# Swaps at the interface of a minibinder and a response regulator

The target was a DNA-binding response regulator from Achromobacter.

Target sequence: MRRKQALRRAPRGVIALNIQKSGAPSAIVYIVDDHAEVSDSLFRLLSSIGIHAETFDSISAFQAATRPAVPSCLILDLQLSDGDGLELQARMRELGDHIPIVVVTGFGDIRQTVKAMKAGAIDFLEKPISEQRLLDSVHRALESDVARRAKEQEFETILERYRSLTAREQQVIEMIASGCLNKEVAEQLGISEVTVKAHRASAYRKMQARSFAQLVQMIMKVNPRVAAQALQSPPSRGDDEAGDGE

Starting binder sequence: MELNPYLAQMLFNQVMSRSSRETAREVFEDREFYEALKRALERNGKREEARELEEERRRYLAAA

A model of the two together, with the target as the first chain:
């Protein structure tokens, strides 16, 4: 549980994601900079426009923090007393932590900026930090994280539904999504076409798909092998199939 | 990789000033990063700067 009380804002209709259920702030900006004057200035600016911020004076303190699952971004000073911000950035990428990172650089430190951008930073701020550039960068970073989290939530929902299918239902729907006809599925699995259709109907209901096209898109998201096959060739018996693919 | 217009302009100014060999190396010797910089300049209406950058890169690589 965090000791700081999150600032809350009435919804504006721009973001409809789960902000009402968590009790956590609708978004968080993390600030890692060991110069208190900089951190305090950034914290106060963000607070003045209702954006919740949390400051850390070291990489160790940031890594120890528990972060709620809300849209977030990280403002990261590259030169910290307990480590290298570029090293933190690299480690976070290795661990699959996709939080958008805005780097902060000293004046004329373009070489570090280039290295940070090559490593995947979304933007940078040069000291002394312009208030307008900070707010623009934070806005873009948070919007990017909202979109990323929405895609992850959609994927997790689809995956949960997919895992609710029986093994046979999974087999049937994957073959159908790869372009197989009911007859071909029946022959492959050693069952009747009537049974294939029953499995399709059940899978359709469990996946909560509203159309065949939607069902295929869902299956392609949870099984990359099906996605590769669908892009290579539409029907397994189609005349438009190139033998060597494209 | 996409570079924002402000960074692209800063990098262009820095490499064209020839004030930092290390910055020139980081930009010109990394083909993927160089192409991202050139695209960012072109996308933001800075085609003349993109041509100047390409000429400078040729000079840089020829001197190496």
């Amino acid at each position: 549980m965090r000791r700081k009380q999150a600032l809350r804002r009435a919804p504006r209709g721009v973001i409809a994601l789960n902000i009402q259920k968590s009790g956590a702030p609708s978004a968080i900006v993390y600030i890692v900079d060991d110069h208190a004057e900089v951190s305090d200035s950034l914290f106060r600016l963000l607070s003045s426009i209702g954006i919740h911020a949390e400051t850390f004076d070291s990489i160790s303190a940031f890594q120890a923090a528990t972060r709620p699952a809300v849209p977030s971004c990280l403002i990261l000073d590259l030169q910290l007393s307990d480590g290298d911000g570029l090293e933190l950035q690299a480690r976070m990428r290795e661990l699959g932590d996709h939080i958008p990172i805005v780097v902060v650089t000293g004046f004329g430190d373009i070489r570090q900026t280039v290295k940070a951008m090559k490593a995947g930073a979304i933007d940078f701020l040069e000291k002394p930090i312009s208030e307008q550039r900070l707010l623009d960068s934070v806005h873009r970073a948070l919007e990017s994280d909202v979109a990323r989290r929405a895609k992850e939530q959609e994927f997790e929902t689809i995956l949960e539904r997919y895992r609710s299918l029986t093994a046979r239902e999974q087999q049937v729907i994957e073959m159908i999504a790869s372009g197989c006809l009911n007859k071909e599925v029946a022959e492959q699995l050693g069952i009747s076409e009537v049974t294939v259709k029953a499995h399709r109907a059940s899978a359709y209901r469990k996946m909560q798909a509203r159309s065949f096209a939607q069902l295929v898109q869902m299956i392609m998201k949870v099984n990359p092998r099906v996605a590769a096959q669908a892009l290579q060739s539409p029907p397994s018996r189609g005349d438009d199939e190139a033998g060597d693919g494209e | 990789m996409e570079l924002n217009p402000y960074l692209a302009q800063m990098l262009f100014n820095q490499v064209m000033s020839r004030s930092s060999r290390e910055t020139a190396r980081e930009v010109f010797e990394d083909r993927e990063f160089y192409e991202a910089l050139k695209r960012a300049l072109e996308r933001n209406g800075k085609r003349e700067e993109a041509r100047e950058l390409e000429e400078e890169r040729r000079r840089y690589l020829a001197a190496a």

All structures and binding outcomes described here were computed, and none was measured.

## The binder's N-terminus and the patch around target Met117

The first step, N4P in the binder's opening loop, was predicted to be helpful. Asn4 had hydrogen-bonded to target Asp123, whereas proline only grazed that residue and Met117. Nearby, however, binder Tyr6 gained a hydrogen bond to the backbone of target Phe124, so the rigid proline may have helped position the first helix. This variant became the template, the best design so far and the base for further swaps.

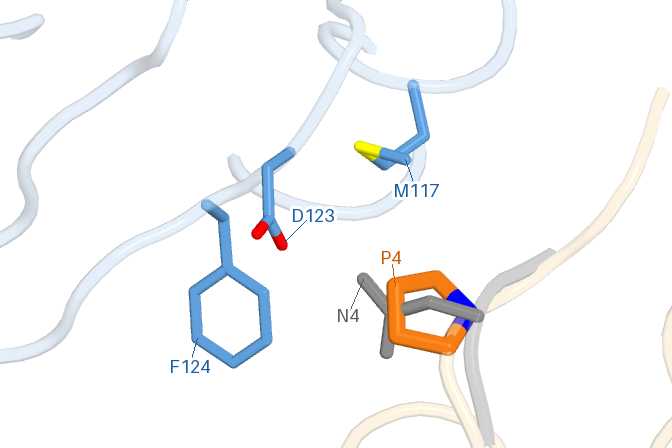
N4P beside target Met117, Asp123 and Phe124, with the old side chain in gray, the new one in orange and target residues in blue. The close-ups each come from a single predicted structure, whose polar contacts are dashed; only those that persist from model to model count as bonds in the text.

Step 2 paired L7F with F33W and was predicted to be harmful. Binder Phe7 kept leucine's contacts with target Thr113, Met117 and Phe124 and added Val114. Meanwhile binder Leu11 lost Val114, and position 33 traded it for Met117 while staying on target Lys118. The larger rings may have crowded the patch, and neither was kept.

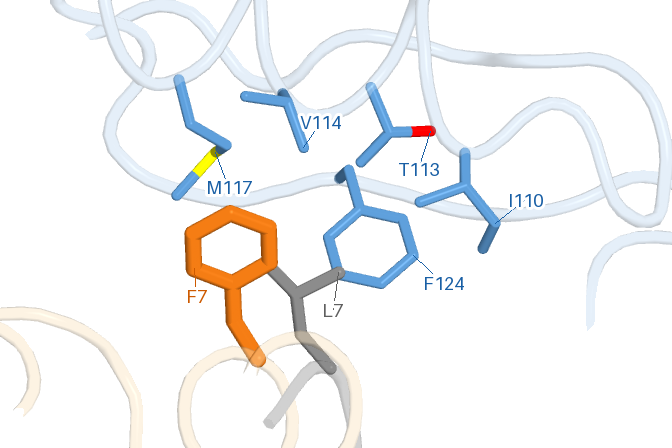
L7F among target Thr113, Val114, Met117 and Phe124.

## The second helix and target Arg111 and Lys118

E22K, in step 3, was also computed to be harmful. Binder Glu22 had rested against target Arg111, and with lysine there the binder could not be placed reliably. Repulsion between the positive side chains was a plausible cause.

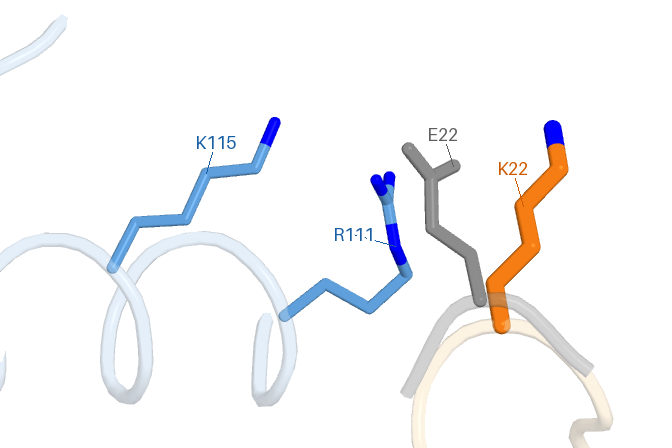
E22K near target Arg111 and Lys115.

Step 4 combined Q14F, E26K and F33Y, a set predicted to be very harmful. In the template, Gln14 lay against target Ile110, Phe33 covered target Val114 and Lys118, and Glu26 held that lysine through a salt bridge and a backbone hydrogen bond. The variant had no dependable binding geometry. Reversing the charge beside Lys118 was a natural suspect, though it was not tested alone.

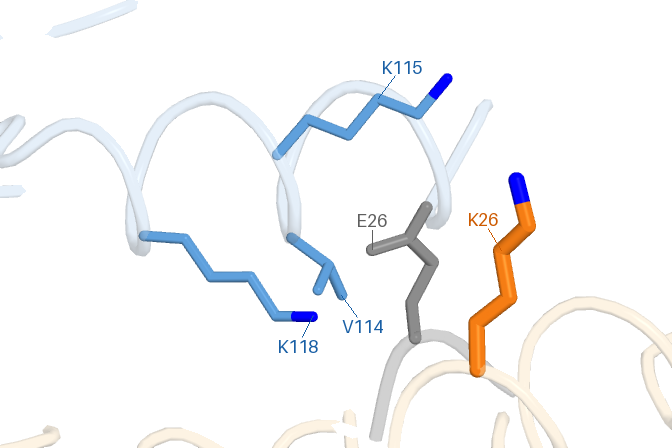
E26K near target Val114, Lys115 and Lys118, with the variant laid onto the template's pose.

## Contacts across the first two helices

In step 5, Y6F, E26K, D30S and F33Y were together predicted to be strongly harmful. Binder Tyr6 had hydrogen-bonded to target Asp123, Arg133 and the Phe124 backbone, while binder Glu26 and Asp30 formed salt bridges with target Lys118. The swaps removed the tyrosine hydroxyl and both acids, but without a trustworthy model of the complex the blame could not be divided.

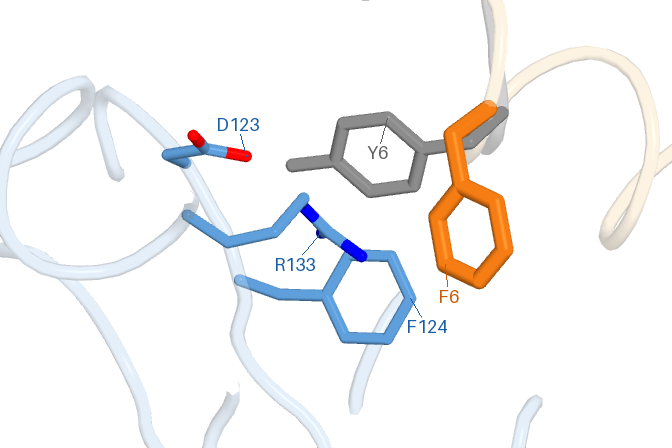
Y6F near target Asp123, Phe124 and Arg133, with the variant superposed on the template's pose.

Y6R, L7F, M10L and E22R followed in step 6, and the predicted effect was harmful. The binder's placement became uncertain. The arginines replaced residues that had faced target Arg133 and Arg111, again suggesting repulsion, although the other swaps could have disturbed packing around target Phe124.

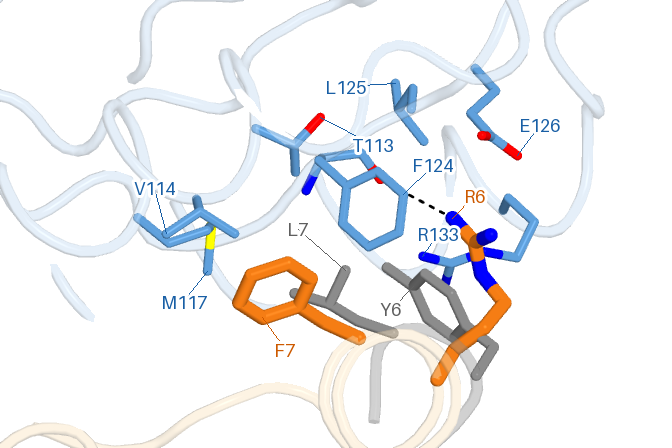
Y6R and L7F with target Thr113, Met117, Phe124 and Arg133.

Step 7 introduced M10T and E26L, which were predicted to be helpful. Binder Met10 had packed against target Ile110 and Phe124, and the smaller threonine only brushed Ile110. Binder Leu26 gave up the salt bridge to target Lys118 but kept the backbone hydrogen bond and settled against Arg111 and Val114. An acid was therefore dispensable at position 26, perhaps because nonpolar packing could stand in for it. Both swaps entered the template.

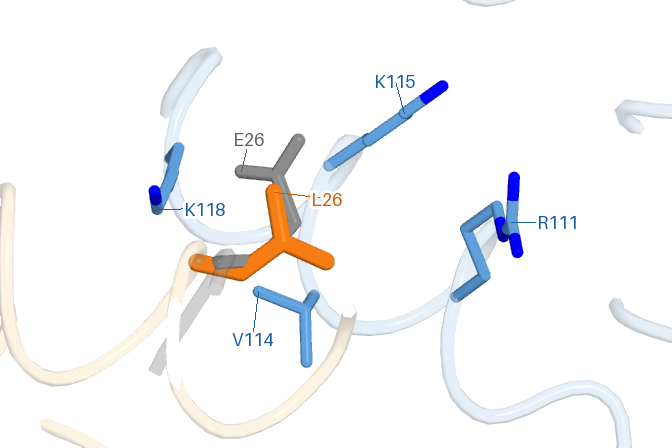
E26L with target Arg111, Val114 and Lys118.

## The first helix against target Thr113 and Phe124

For step 8, P4L with L7M, the prediction was harmful. Binder Pro4 had by now come to lie on target Met117 and Phe124, while leucine reached to Arg140 instead. Position 7 exchanged target Thr113 for Met117 and Asp123, keeping Phe124. Binder Thr10 gained Phe124, but binder Leu26 lost target Val114. A looser loop or the shifted packing could have been responsible.

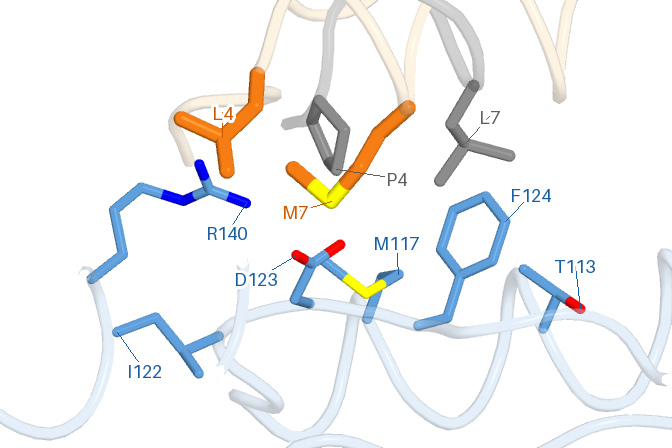
P4L and L7M with target Thr113, Met117, Phe124 and Arg140.

Step 9 brought Y6H, L11Y and E55A and was predicted to be helpful. Binder His6 retained a hydrogen bond to target Asp123 and contact with Arg133, but not the bond to the Phe124 backbone. Where binder Leu11 had touched target Val114, tyrosine lay against Ile110 and Thr113 and hydrogen-bonded to the latter. A ring with a polar tip seemed well suited to this mixed surface. Position 55 had no lasting target contact before or after.

Elsewhere, binder Met1, Leu26 and Glu32 picked up target Met117, Ile110 and Lys118, respectively. Binder Glu22 left target Arg111, and Leu26 lost its Val114 contact and its bond to Lys118. All three swaps were carried forward.

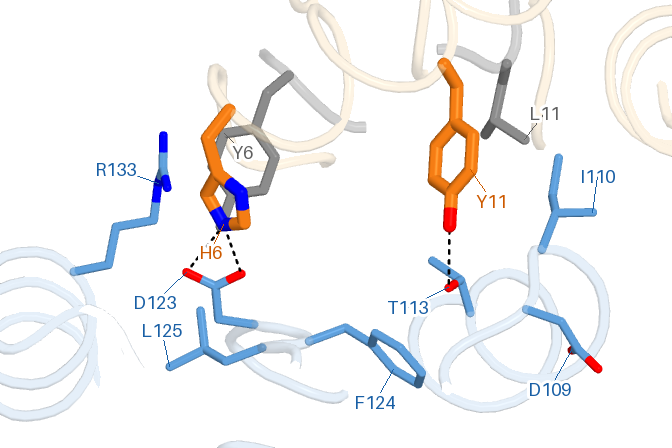
Y6H and L11Y with target Ile110, Thr113, Asp123 and Arg133.

L7V, Q14A, V27I and E48R made up step 10, also computed to be helpful. The shorter Val7 met target Phe124 instead of Thr113 and Met117, and Ile27 packed against target Val114 where valine had only skimmed Ile110. Binder Ala14 scarcely reached the target, and Arg48 made no steady contact.

Binder His6 regained the bond to the Phe124 backbone and Thr10 packed against target Ile110 and Phe124, although binder Met1 and Pro4 left Met117 and His6 lost its packing on target Asp123. Trimming position 7 may have let the helix seat more closely, but no swap was isolated. All four joined the template.

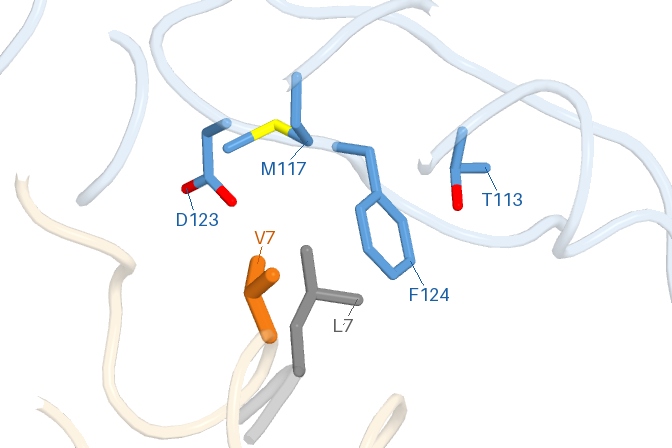
L7V with target Thr113, Met117 and Phe124.

Step 11 tried H6Y, Y11F, T23I and Y60F, a combination predicted to be harmful. Binder Tyr11 had been hydrogen-bonding to the target's Thr113 side chain and the backbone of Thr113 and Val114. Phenylalanine kept most of the packing but none of these bonds, and Tyr6 lacked histidine's bonds to target Asp123 and Phe124. Binder Ile23 gained target Ile110, Phe60 stayed out of the interface, and packing elsewhere showed both gains and losses. The missing hydrogen bonds offered the likeliest explanation.

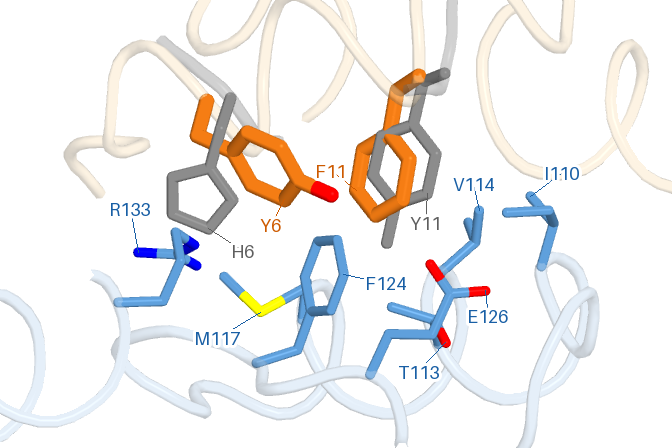
Y11F and H6Y with target Thr113, Val114, Phe124 and Arg133.

## The second helix and its flanking loops

The swaps of step 12, H6Y, E22Q, L26F and F33M, were predicted to be severely harmful. They altered the binder's link to target Asp123, its contacts with Arg111 and the packing of binder Leu26 and Phe33 around target Val114. No reliable arrangement emerged to show which change mattered.

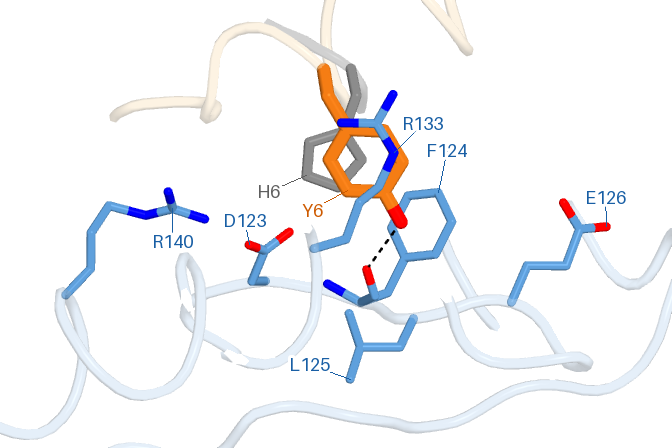
H6Y with target Asp123, Phe124 and Arg133.

Step 13, with M1F, S20A, E22Q and D30W, was likewise modelled as very harmful. Binder Met1 and Asp30 had touched target Lys118, while binder Glu22 and, faintly, Ser20 met target Arg111. The new contacts could not be established, but tryptophan could not have preserved Asp30's salt bridge, which may have contributed.

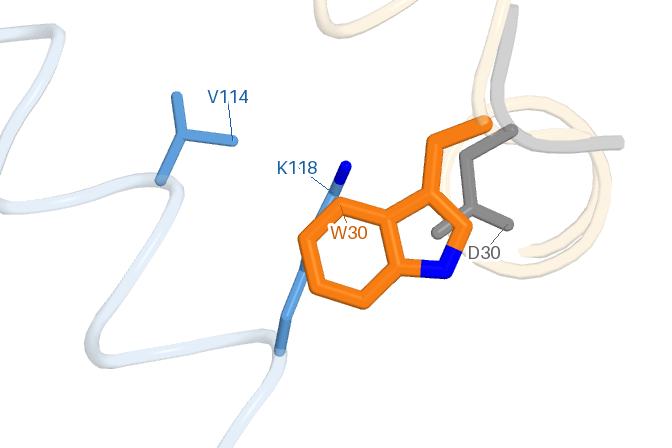
D30W near target Val114 and Lys118, with the variant laid onto the template's pose.

In step 14, R18G and T23V were predicted to be harmless, leaving the design about level. Binder Val23 packed against target Ile110 and Arg111, which threonine had hardly reached, and position 18 had no steady contact either way. Binder Met1 lost target Lys118 and binder Leu26 lost Arg111, possibly cancelling the gain. The template was left as it stood.

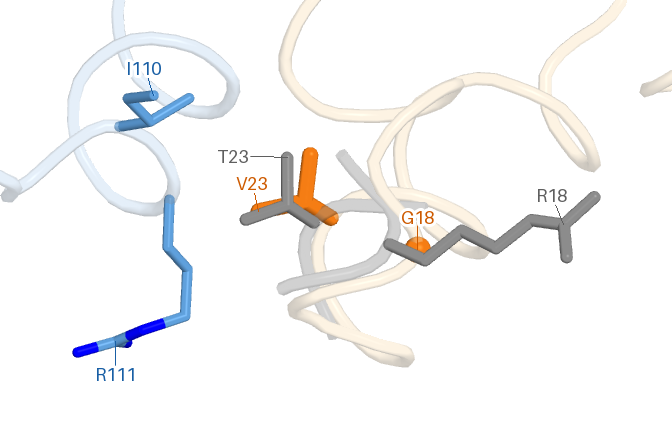
T23V and R18G with target Ile110 and Arg111.

## The edge around target Asp123 and Arg133

P4F, H6Y, V7E and T10L, in step 15, were predicted to be highly harmful. Binder Phe4 added target Arg140, and positions 7 and 10 kept their partners. Binder Tyr6 bonded to target Asp123 but not to the Phe124 backbone. The binder's unchanged Tyr11 also lost its hydrogen bonds to target Thr113 and Val114. Added bulk, or a charge against nonpolar Phe124, may have pushed the helix out of position.

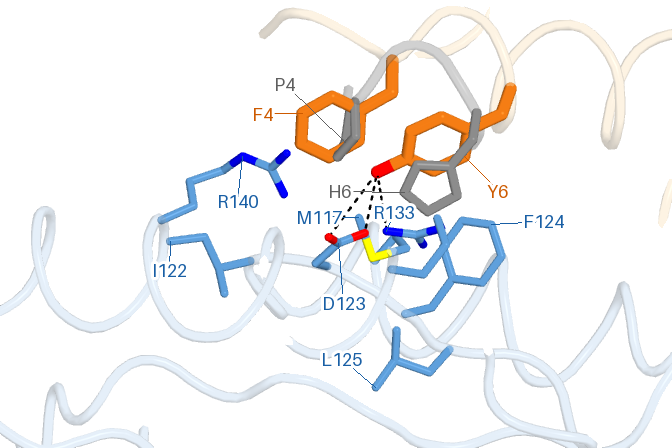
H6Y and P4F with target Asp123, Phe124, Arg133 and Arg140.

Step 16 combined P4W, H6E, S20D and L26Q and was predicted to be very harmful. The binding geometry was too uncertain to interpret. On chemical grounds, binder Glu6 could have repelled target Asp123, histidine's former partner, and polar Gln26 may have suited target Val114 less well than leucine.

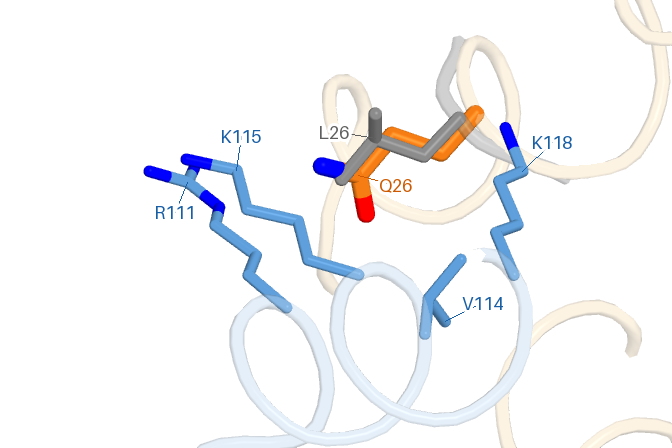
L26Q with target Arg111, Val114 and Lys118.

## The whole interface

The best design was the template from step 10, carrying N4P, Y6H, L7V, M10T, L11Y, Q14A, E26L, V27I, E48R and E55A. It was predicted to be far better than the start, with a confidently modelled interface.

Final binder sequence: MELPPHVAQTYFNAVMSRSSRETARLIFEDREFYEALKRALERNGKRREARELEAERRRYLAAA

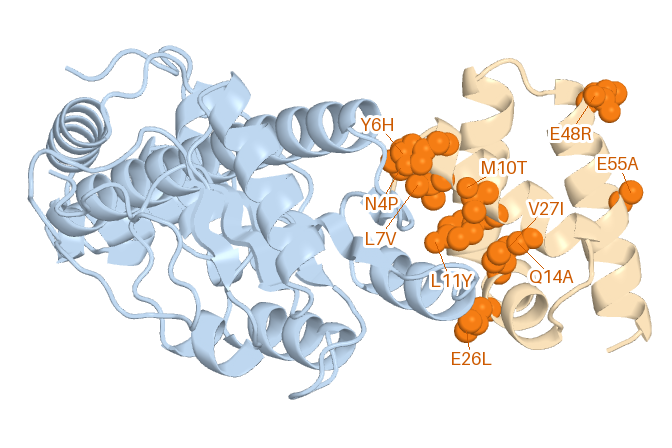
The final complex, with the target in pale blue, the binder in pale orange and side chains that differ from the start as orange spheres.

The predictions favored a binder that covered target Ile110, Val114, Met117 and Phe124 with modest side chains at Val7, Thr10, Leu26 and Ile27 and rings at Tyr11 and Phe33, with proline at position 4 leading into the helix. They also favored well-placed polar groups: binder Tyr11 bonding to target Thr113 and the nearby backbone, binder His6 to target Asp123 and the Phe124 backbone, and binder Asp30 pairing with target Lys118.

The changes to avoid appeared to be positive charge at binder positions 22 and 26, acids at 6 and 7, bulky replacements at 4, 7 and 30, and loss of the Tyr11 hydroxyl. Only N4P and E22K were tried alone, so the other preferences remained inferences from groups of swaps.